The starting design is a nanobody that sits against dephospho-CoA kinase using its long CDR3 loop, its shorter loops and part of its framework.

Target: MGIVIGLTGGIASGKSTVSDLFKEYNIPVVDADIVAREVVEPGEPALAGIVDAFGSDILLPDGSLDRQKLGGIIFQDQEKREILNGIVHPVVRERMTADRDRLKTGHPAVVLDIPLLFEGSQLHLVDKVVVVNVDPRIQLERLMQRNKLTEQEALDRINSQMSLADKASRADAVIDNNGSRDETRVQLEKLLLKWNIKEEA

Starting nanobody: EVQLLESGGGEVQPGGSLRLSCAASGFSVGSDPMSWYRQAPGKQREWVSHIIPKGRTEYAESVKGRFTISRDNAKNTLYLQMSSLRAEDTAVYYCARAIENLFDSKLVWGQGTLVTVKP

A model of the two together, with the target as the first chain:
């Protein structure tokens, strides 16, 4: 029975680098954004529920969800946003937990990559929490460069989340992503050994 | 329109108590994770406590045993009962709603209410 690892970080912390490194060690990653897309594919019960609530005009000709149209509908309508959340959120949670439970029987660990792991209070889904951390200055510089933002715009986005310092203080392990990919990989490998997910050669 | 409006801040002596309120409009306070944060002068905003829809609560170590988060779904209001207040608890306190769905993964903030613990 494998250990369930919650993976999180902050905007521009490089969480995806660590997610990719887990996969290089053959540790499966359940990505909440991917699951959210999967549960509303054609043929899924949640898509039918959305059509019942919003009408078939929110479908593209191929039967898939027109995300731009639905996004526009809920942008200014809080009541419709709540209806959509009520349909989708339970199904995403159910699929995430099902994938977690299936994968942990066949692997020494499974990673759940959840955007708001702390902010959404989803810690009960995992056994251990890993936070990908970077220095505040590096986080700010990376976000400004990546998204072509002014300093104030980047700070506003960083402040829309729980600080990395708060997350790190609550984590079971912290991976420092200030340096090279290899420096990050060495930290992950040490963690995998410490948690008995990987054995020494 | 979605709003979070904090109230109940004020001046208090060390060892005193205050109850903060956060009136929510445009959504049900019981439907999403709700949190309190605080920001002292010159510092980053820090997490204080949260409550999830099923009612489970958690607290930062610095406030554990002194603060209690709660909500009243009928009044659509989130509360923070603060006791045994200390000078280091002086801050602007913010109510926050966690949104996670197909389109958004973010915190939505209120305007804040000032708590001052006199030296």
């Amino acid at each position: 029975m494998g250990i369930v690892i919650g993976l999180t970080g902050g905007i521009a912390s490089g969480k995806s680098t660590v997610s990719d490194l887990f996969k290089e060690y053959n540790i499966p990653v359940v990505d909440a954004d991917i699951v959210a897309r999967e549960v509303v594919e054609p043929g899924e019960p949640a898509l039918a529920g959305i059509v019942d609530a919003f009408g078939s005009d929110i479908l593209l000709p191929d039967g898939s969800l027109d995300r731009q149209k639905l996004g526009g509908i809920i942008f200014q309508d809080q009541e419709k946003r709540e209806i959509l959340n009520g349909i989708v959120h339970p199904v995403v949670r159910e699929r995430m937990t099902a994938d977690r439970d299936r994968l942990k029987t066949g692997h020494p660990a499974v990673v759940l990559d959840i955007p708001l792991l702390f902010e959404g209070s989803q810690l009960h889904l995992v056994d251990k929490v890993v936070v990908v951390n970077v220095d505040p200055r590096i986080q700010l510089e990376r976000l400004m460069q990546r998204n072509k933002l002014t300093e104030q715009e980047a700070l506003d986005r960083i402040n829309s989340q729980m600080s990395l310092a708060d997350k790190a203080s609550r984590a079971d392990a912290v991976i420092d992503n200030n340096g090279s990919r290899d420096e990050t990989r060495v930290q992950l490998e040490k963690l995998l050994l410490k948690w008995n997910i990987k054995e020494e050669a | 329109e979605v709003q979070l409006l904090e109230s109940g801040g004020g001046e208090v002596q060390p060892g005193g108590s205050l109850r903060l309120s956060c009136a929510a409009s445009g959504f049900s306070v019981g439907s999403d994770p709700m949190s309190w944060y605080r920001q002292a002068p010159g510092k980053q905003r820090e997490w204080v406590s949260h409550i999830i829809p099923k009612g489970r609560t958690e607290y930062a170590e610095s406030v554990k045993g002194r603060f209690t988060i709660s909500r009243d779904n009928a009044k659509n209001t989130l509360y923070l009962q603060m006791s045994s207040l200390r000078a280091e608890d002086t801050a602007v306190y913010y109510c926050a709603r966690a949104i996670e769905n197909l389109f958004d993964s973010k915190l939505v903030w209120g305007q804040g209410t000032l708590v001052t613990v006199k030296p």

Every structure and outcome here is a computed prediction, and none is an experimental measurement. Residues are numbered sequentially along each chain, not by an antibody scheme, and all mutations are in the nanobody.

In CDR3, L102 and F103 rest in a hydrophobic patch that includes target I74 and L84, R97 forms a salt bridge with target E82, and L107 pairs its backbone with that of target S160. Framework Y37 and W47 lie against target M162. This design is the first incumbent, and each round mutates the best design so far.

Round 1. How does I99F/L107K affect the favourability of binding?

Prediction: It goes down sharply. In CDR3, I99 only grazes target L116, while L107 lies against target E119 and Q161. The variant has no reliable pose, so neither the added bulk nor the new charge can be singled out.

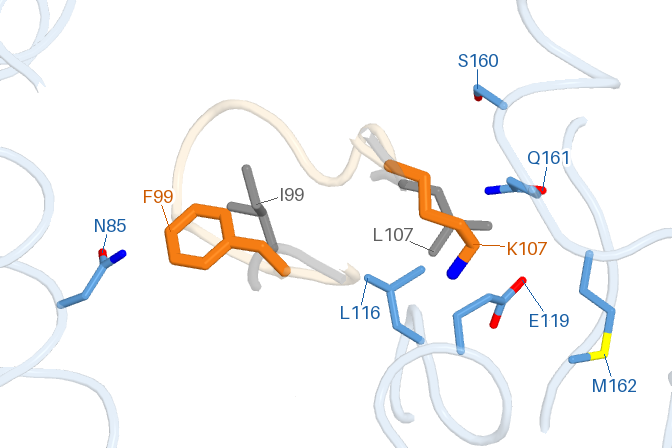
I99F/L107K laid onto the incumbent's pose near target L116, E119 and Q161, with old side chains gray, new ones orange and target residues blue. Only one of the repeated predictions is pictured each time, with dashes for its possible hydrogen bonds; the text follows the consensus of the predictions, so the two can differ.

Round 2. Does binding rise after R97E/E100D/N101H/S105M?

Prediction: No, it falls steeply, with no dependable pose. Reversing the charge at 97 plausibly turns attraction to target E82 into repulsion, though three other CDR3 mutations accompany it.

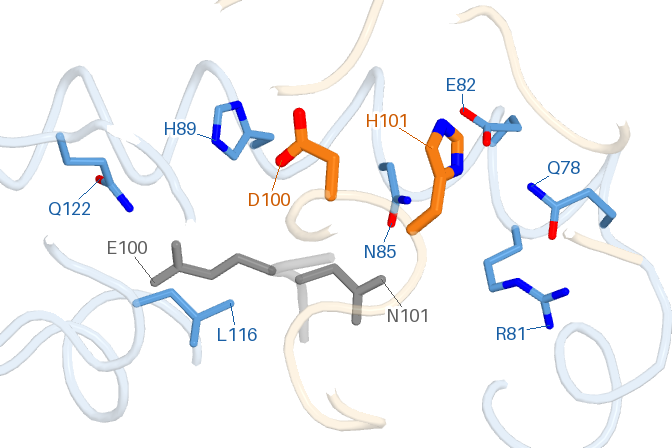
E100D and N101H laid onto the incumbent's pose near target N85, L116 and Q122.

Round 3. Does G26L/F27L/P33L undermine the incumbent's binding?

Prediction: Yes, severely. In CDR1, the G26 backbone hydrogen-bonds to target Q78 and P33 touches target G120. Replacing glycine and proline may reshape the loop, but the variant cannot be placed well enough to tell.

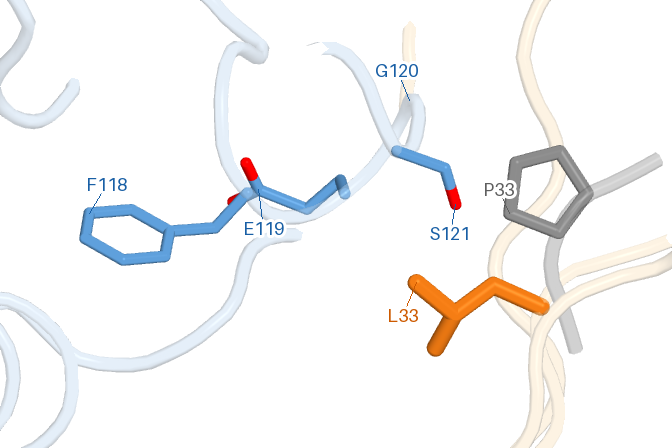
P33L beside target F118, E119, G120 and S121.

Round 4. Which binds more strongly, L102M/D104E or the incumbent?

Prediction: Neither; they look equivalent, and the incumbent stays. Methionine at 102 keeps target L84 and trades target A36, V40 and V88 for L65, suggesting an accommodating patch. Neither acid at 104 has a steady partner.

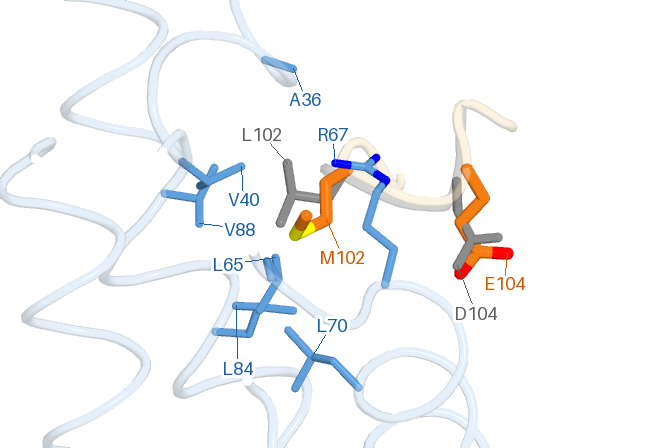
L102M/D104E with target A36, L65 and L84.

Round 5. What does L102I/F103Y/S105E do to the favourability of binding?

Prediction: It goes up greatly, and this becomes the incumbent. I102 retains target A36, Y103 retains target I74 and L84, and E105 adds packing on target P115 despite nearby target D33. Elsewhere, E100 gains a salt bridge to target R93, and H50 exchanges its bond to target S121 for one to the G120 backbone. Since packing at 102 and 103 shrinks, the gain may reflect this wider resettling.

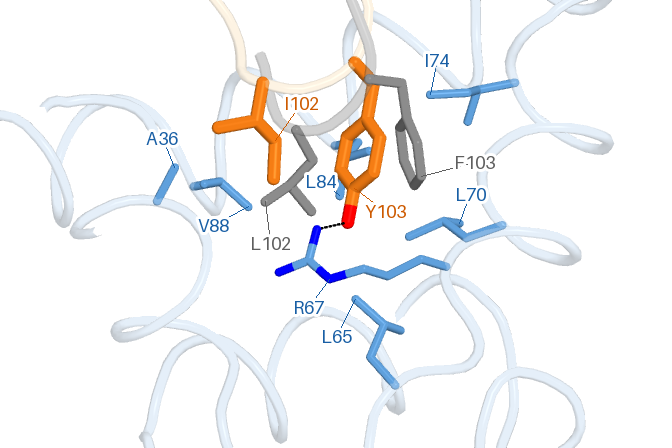
L102I and F103Y near target A36, I74 and L84.

Round 6. Does binding rise after R56S/E105S?

Prediction: No, it falls a long way. CDR2 loses its light touch on target H124, and S105 keeps target L116 but not P115. E100 also loses target R93. These changes do not clearly explain so large a drop or show which mutation causes it.

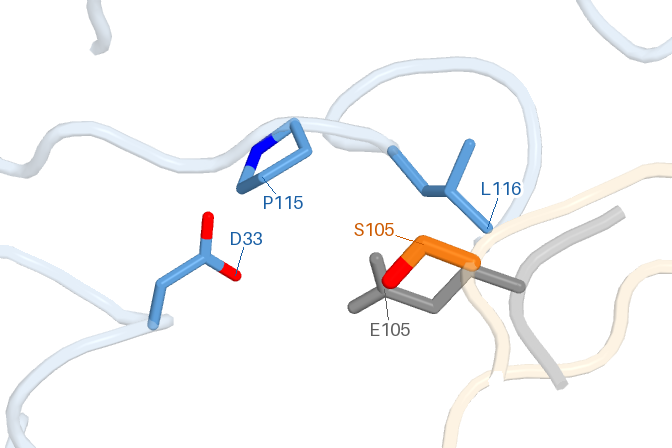
E105S beside target D33, P115 and L116.

Round 7. Does E100Q/E105Y undermine what the incumbent does well?

Prediction: Yes, badly, leaving no reliable pose. E100 bridges to target R93 and hydrogen-bonds to target S121. Glutamine removes its charge, while tyrosine may crowd target P115 and L116.

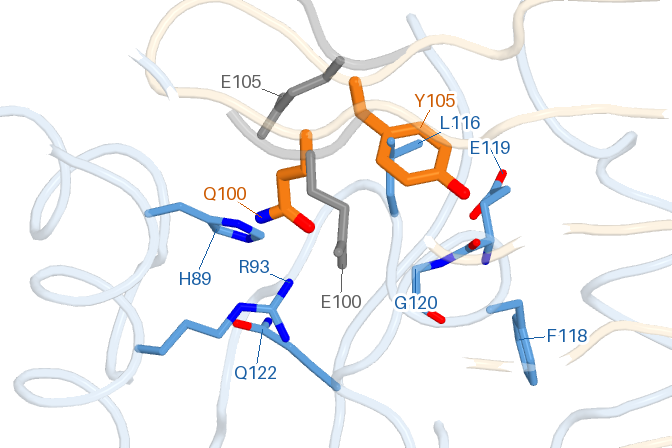
E100Q/E105Y laid onto the incumbent's pose near target H89, R93 and L116.

Round 8. How does I52D/E100D/I102M/D104E rank against the incumbent?

Prediction: They look equivalent, so nothing is kept. Salt bridges from 100 and 104 to target R93 and R81 disappear, and position 52 loosens from target S121. Broader packing by M102, on target V40, L65 and L84, may compensate.

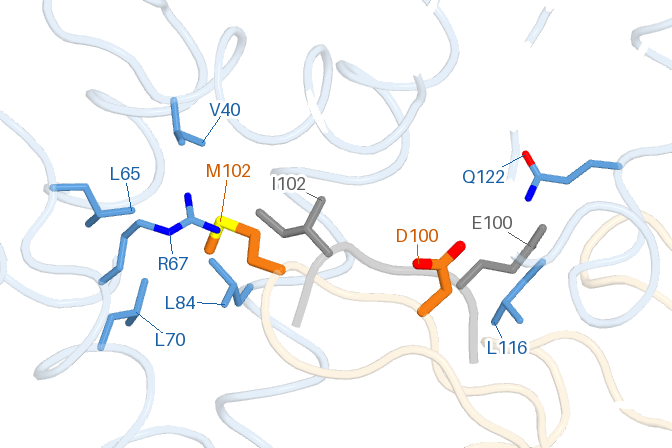
E100D and I102M with target V40, L65, L84 and L116.

Round 9. How does F27S/L107I affect the favourability of binding?

Prediction: It goes down. S27 picks up target Q78, but I107 loses target Q161 and the backbone bond to target S160. Isoleucine branches close to the backbone and may disturb that pairing, although its effect is not isolated.

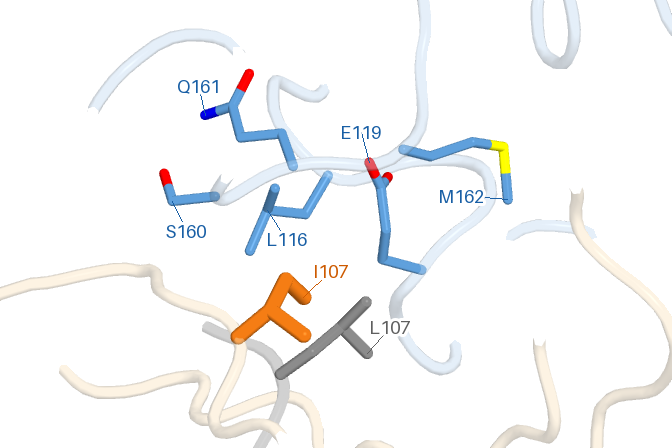
L107I near target E119, S160 and Q161.

Round 10. Does binding rise after R56H/E100H/Y103L?

Prediction: No, it drops sharply. The variant gives up the acid facing target R93 and the ring against target I74 and L84. Either could matter, but no trustworthy pose is available to check.

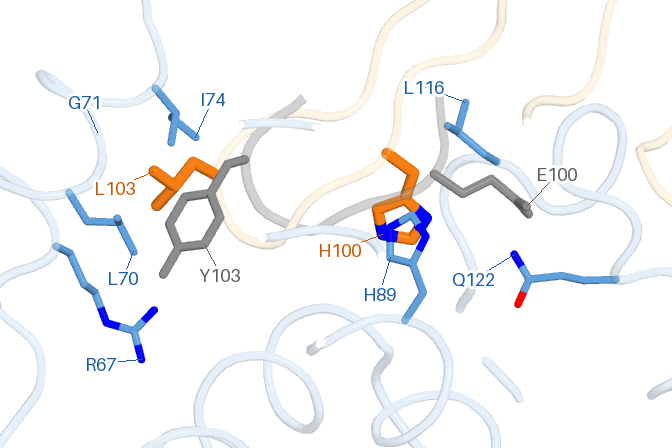
E100H and Y103L with target I74, H89 and L116.

Round 11. Does G26R/R97K/N101H/I102L undermine the incumbent's binding?

Prediction: Yes. K97 preserves the bridge to target E82, and L102 regains target L84 and V88. However, hydrogen bonds from 26 and 101 to target Q78 and N85 vanish, as does the E100 bridge, perhaps outweighing the extra packing.

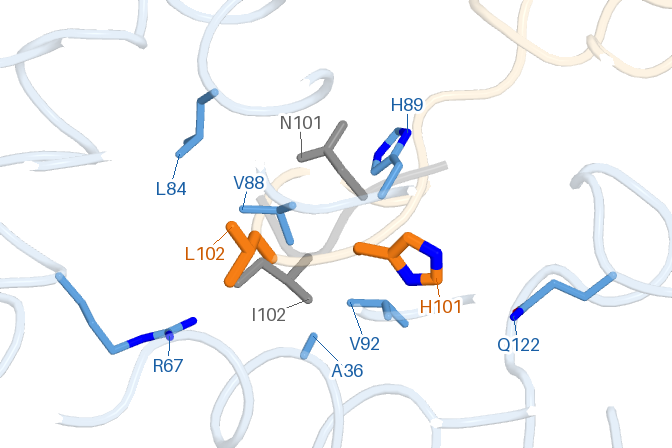
N101H and I102L near target L84, V88, H89 and V92.

Round 12. Which binds more strongly, R56S/R97H/A98H/D104W or the incumbent?

Prediction: The incumbent, by far. The mutations remove the charged partners of target E82 and R81 and enlarge the alanine against target E119. Lost attraction and crowding are both plausible, though the variant's pose is uncertain.

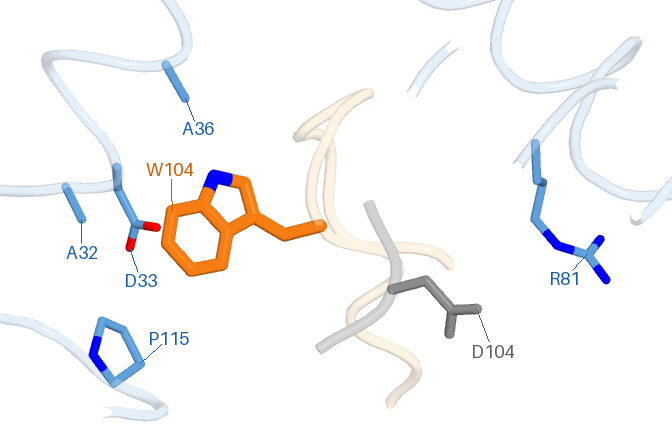
D104W near target D33, R81 and P115.

Round 13. What happens to the favourability of binding with H50T/E100Y/Y103W?

Prediction: It goes down steeply, and no settled pose emerges. H50 in CDR2 bonds to the backbone of target F118, E119 and G120. Threonine may fall short of that loop, and the larger CDR3 side chains may fit poorly.

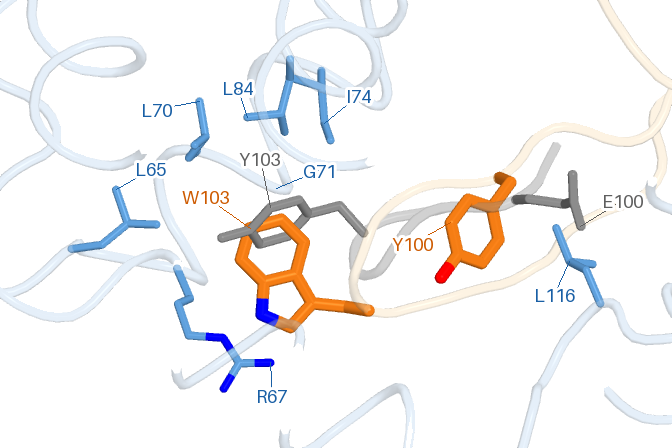
E100Y and Y103W with target I74, L84 and L116.

Round 14. Does binding rise after D104E/L107M?

Prediction: No, it falls. M107 touches target E119 and S160 but lacks the backbone bond, and E104 here misses target R81. Both losses may contribute, along with E100 parting from target R93.

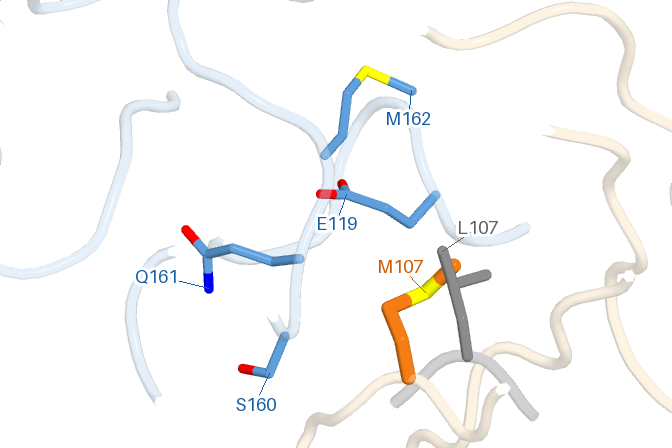
L107M beside target E119, S160, Q161 and M162.

Round 15. Does H50Y/P53T/E100M/L107K undermine the incumbent's hold?

Prediction: Yes, greatly. It alters the hydrogen-bonding side chains at 50 and 100 and puts a charge where leucine meets target Q161. Without a reliable pose, the cost cannot be apportioned.

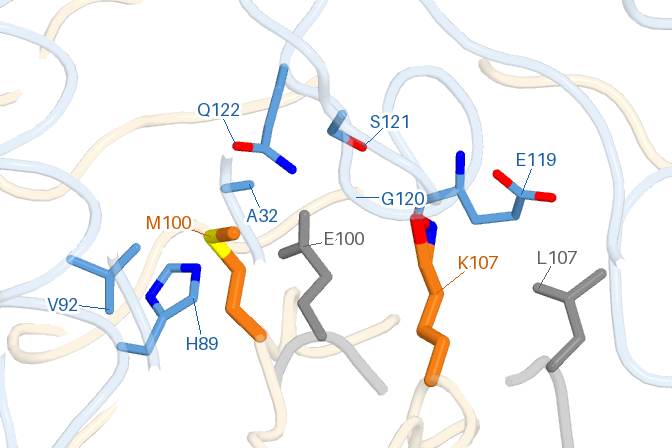
E100M and L107K with target H89, E119 and S121.

Round 16. How does I52S/E100N/Y103I rank against the incumbent?

Prediction: The incumbent binds more strongly. S52 only brushes target S121, N100 keeps just its backbone bond to target H89, and I103 exchanges target L84 for G71. Thinner packing and the lost charge probably share the cost.

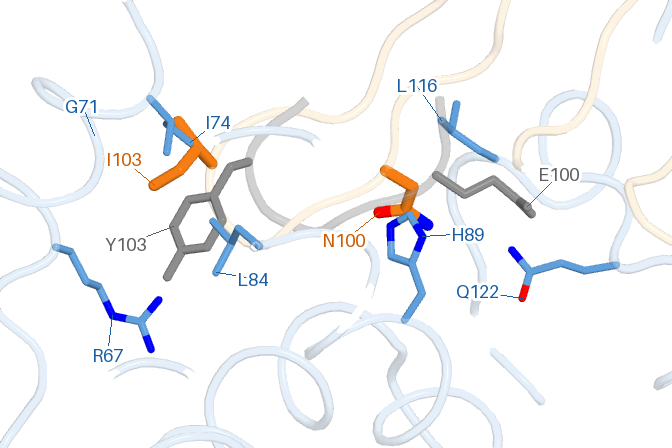
E100N and Y103I near target G71, I74, L84 and H89.

Round 17. How does E58S/N101D/D104E/E105S affect the favourability of binding?

Prediction: It goes up, and all four mutations carry forward. D101 and E104 both form salt bridges with target R81, S105 removes an acid from beside target D33, and position 58 remains marginal. Better charge matching may explain the gain, even though E100 loses target R93. E105S also appears in round 6, so its company seems to matter.

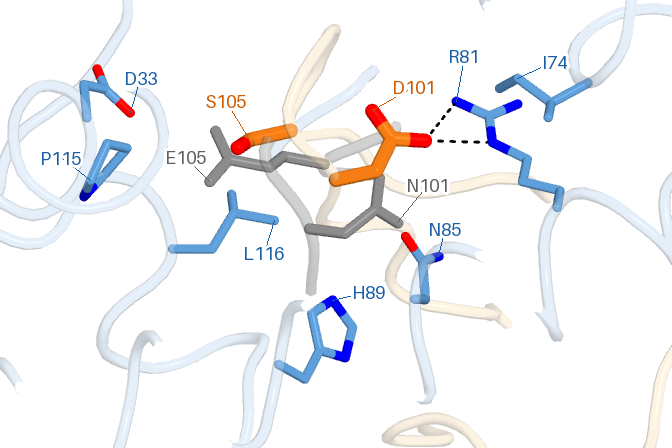
N101D and E105S near target D33, R81, N85 and L116.

Round 18. Does binding rise after K54D/I102M?

Prediction: Yes, it rises, giving a new incumbent. I102 only skims the hydrophobic patch, whereas the longer methionine settles against target L65 and L84, and E104 gains target F75. Position 54 has no steady contact either way, so packing is the likelier cause, though a charge effect remains possible.

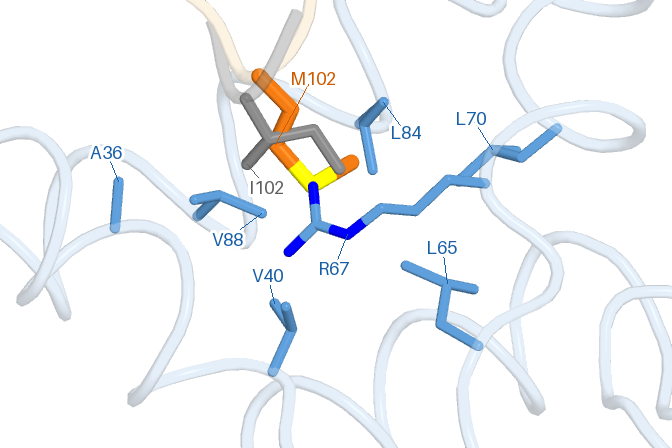
I102M among target A36, L65, R67 and L84.

The best design overall is this last incumbent, K54D/E58S/N101D/L102M/F103Y/D104E relative to the start. It is predicted to bind far better than the start, with a confidently modelled interface.

Final nanobody: EVQLLESGGGEVQPGGSLRLSCAASGFSVGSDPMSWYRQAPGKQREWVSHIIPDGRTSYAESVKGRFTISRDNAKNTLYLQMSSLRAEDTAVYYCARAIEDMYESKLVWGQGTLVTVKP

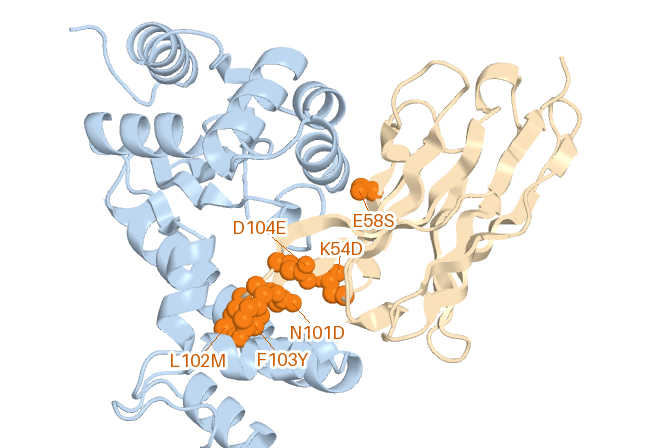
The final complex, with the target pale blue, the nanobody pale orange and side chains that differ from the start as orange spheres.

Against this target, the predictions favour a CDR3 that combines hydrophobic packing with well-placed acids. Position 102 accepts several aliphatic side chains, with methionine reaching target L65 and L84. Tyrosine at 103 lies against target I74 and F75 and bonds to the backbone of target R67 and G71. Acids at 101 and 104 pair with target R81, and every variant that matches or beats its incumbent keeps an acid at 100. Around these, the favoured designs retain leucine at 107 against target S160, histidine at 50 against the target's F118 to G120 backbone, and aromatic Y37 and W47 on target M162.

The predictions disfavour combinations that remove the acid at 100, replace R97, L107 or H50, alter G26 or F27 in CDR1, or add bulk at 98, 99 or 104. Because the mutations always come in groups, these are tendencies, and no single substitution is shown to act alone.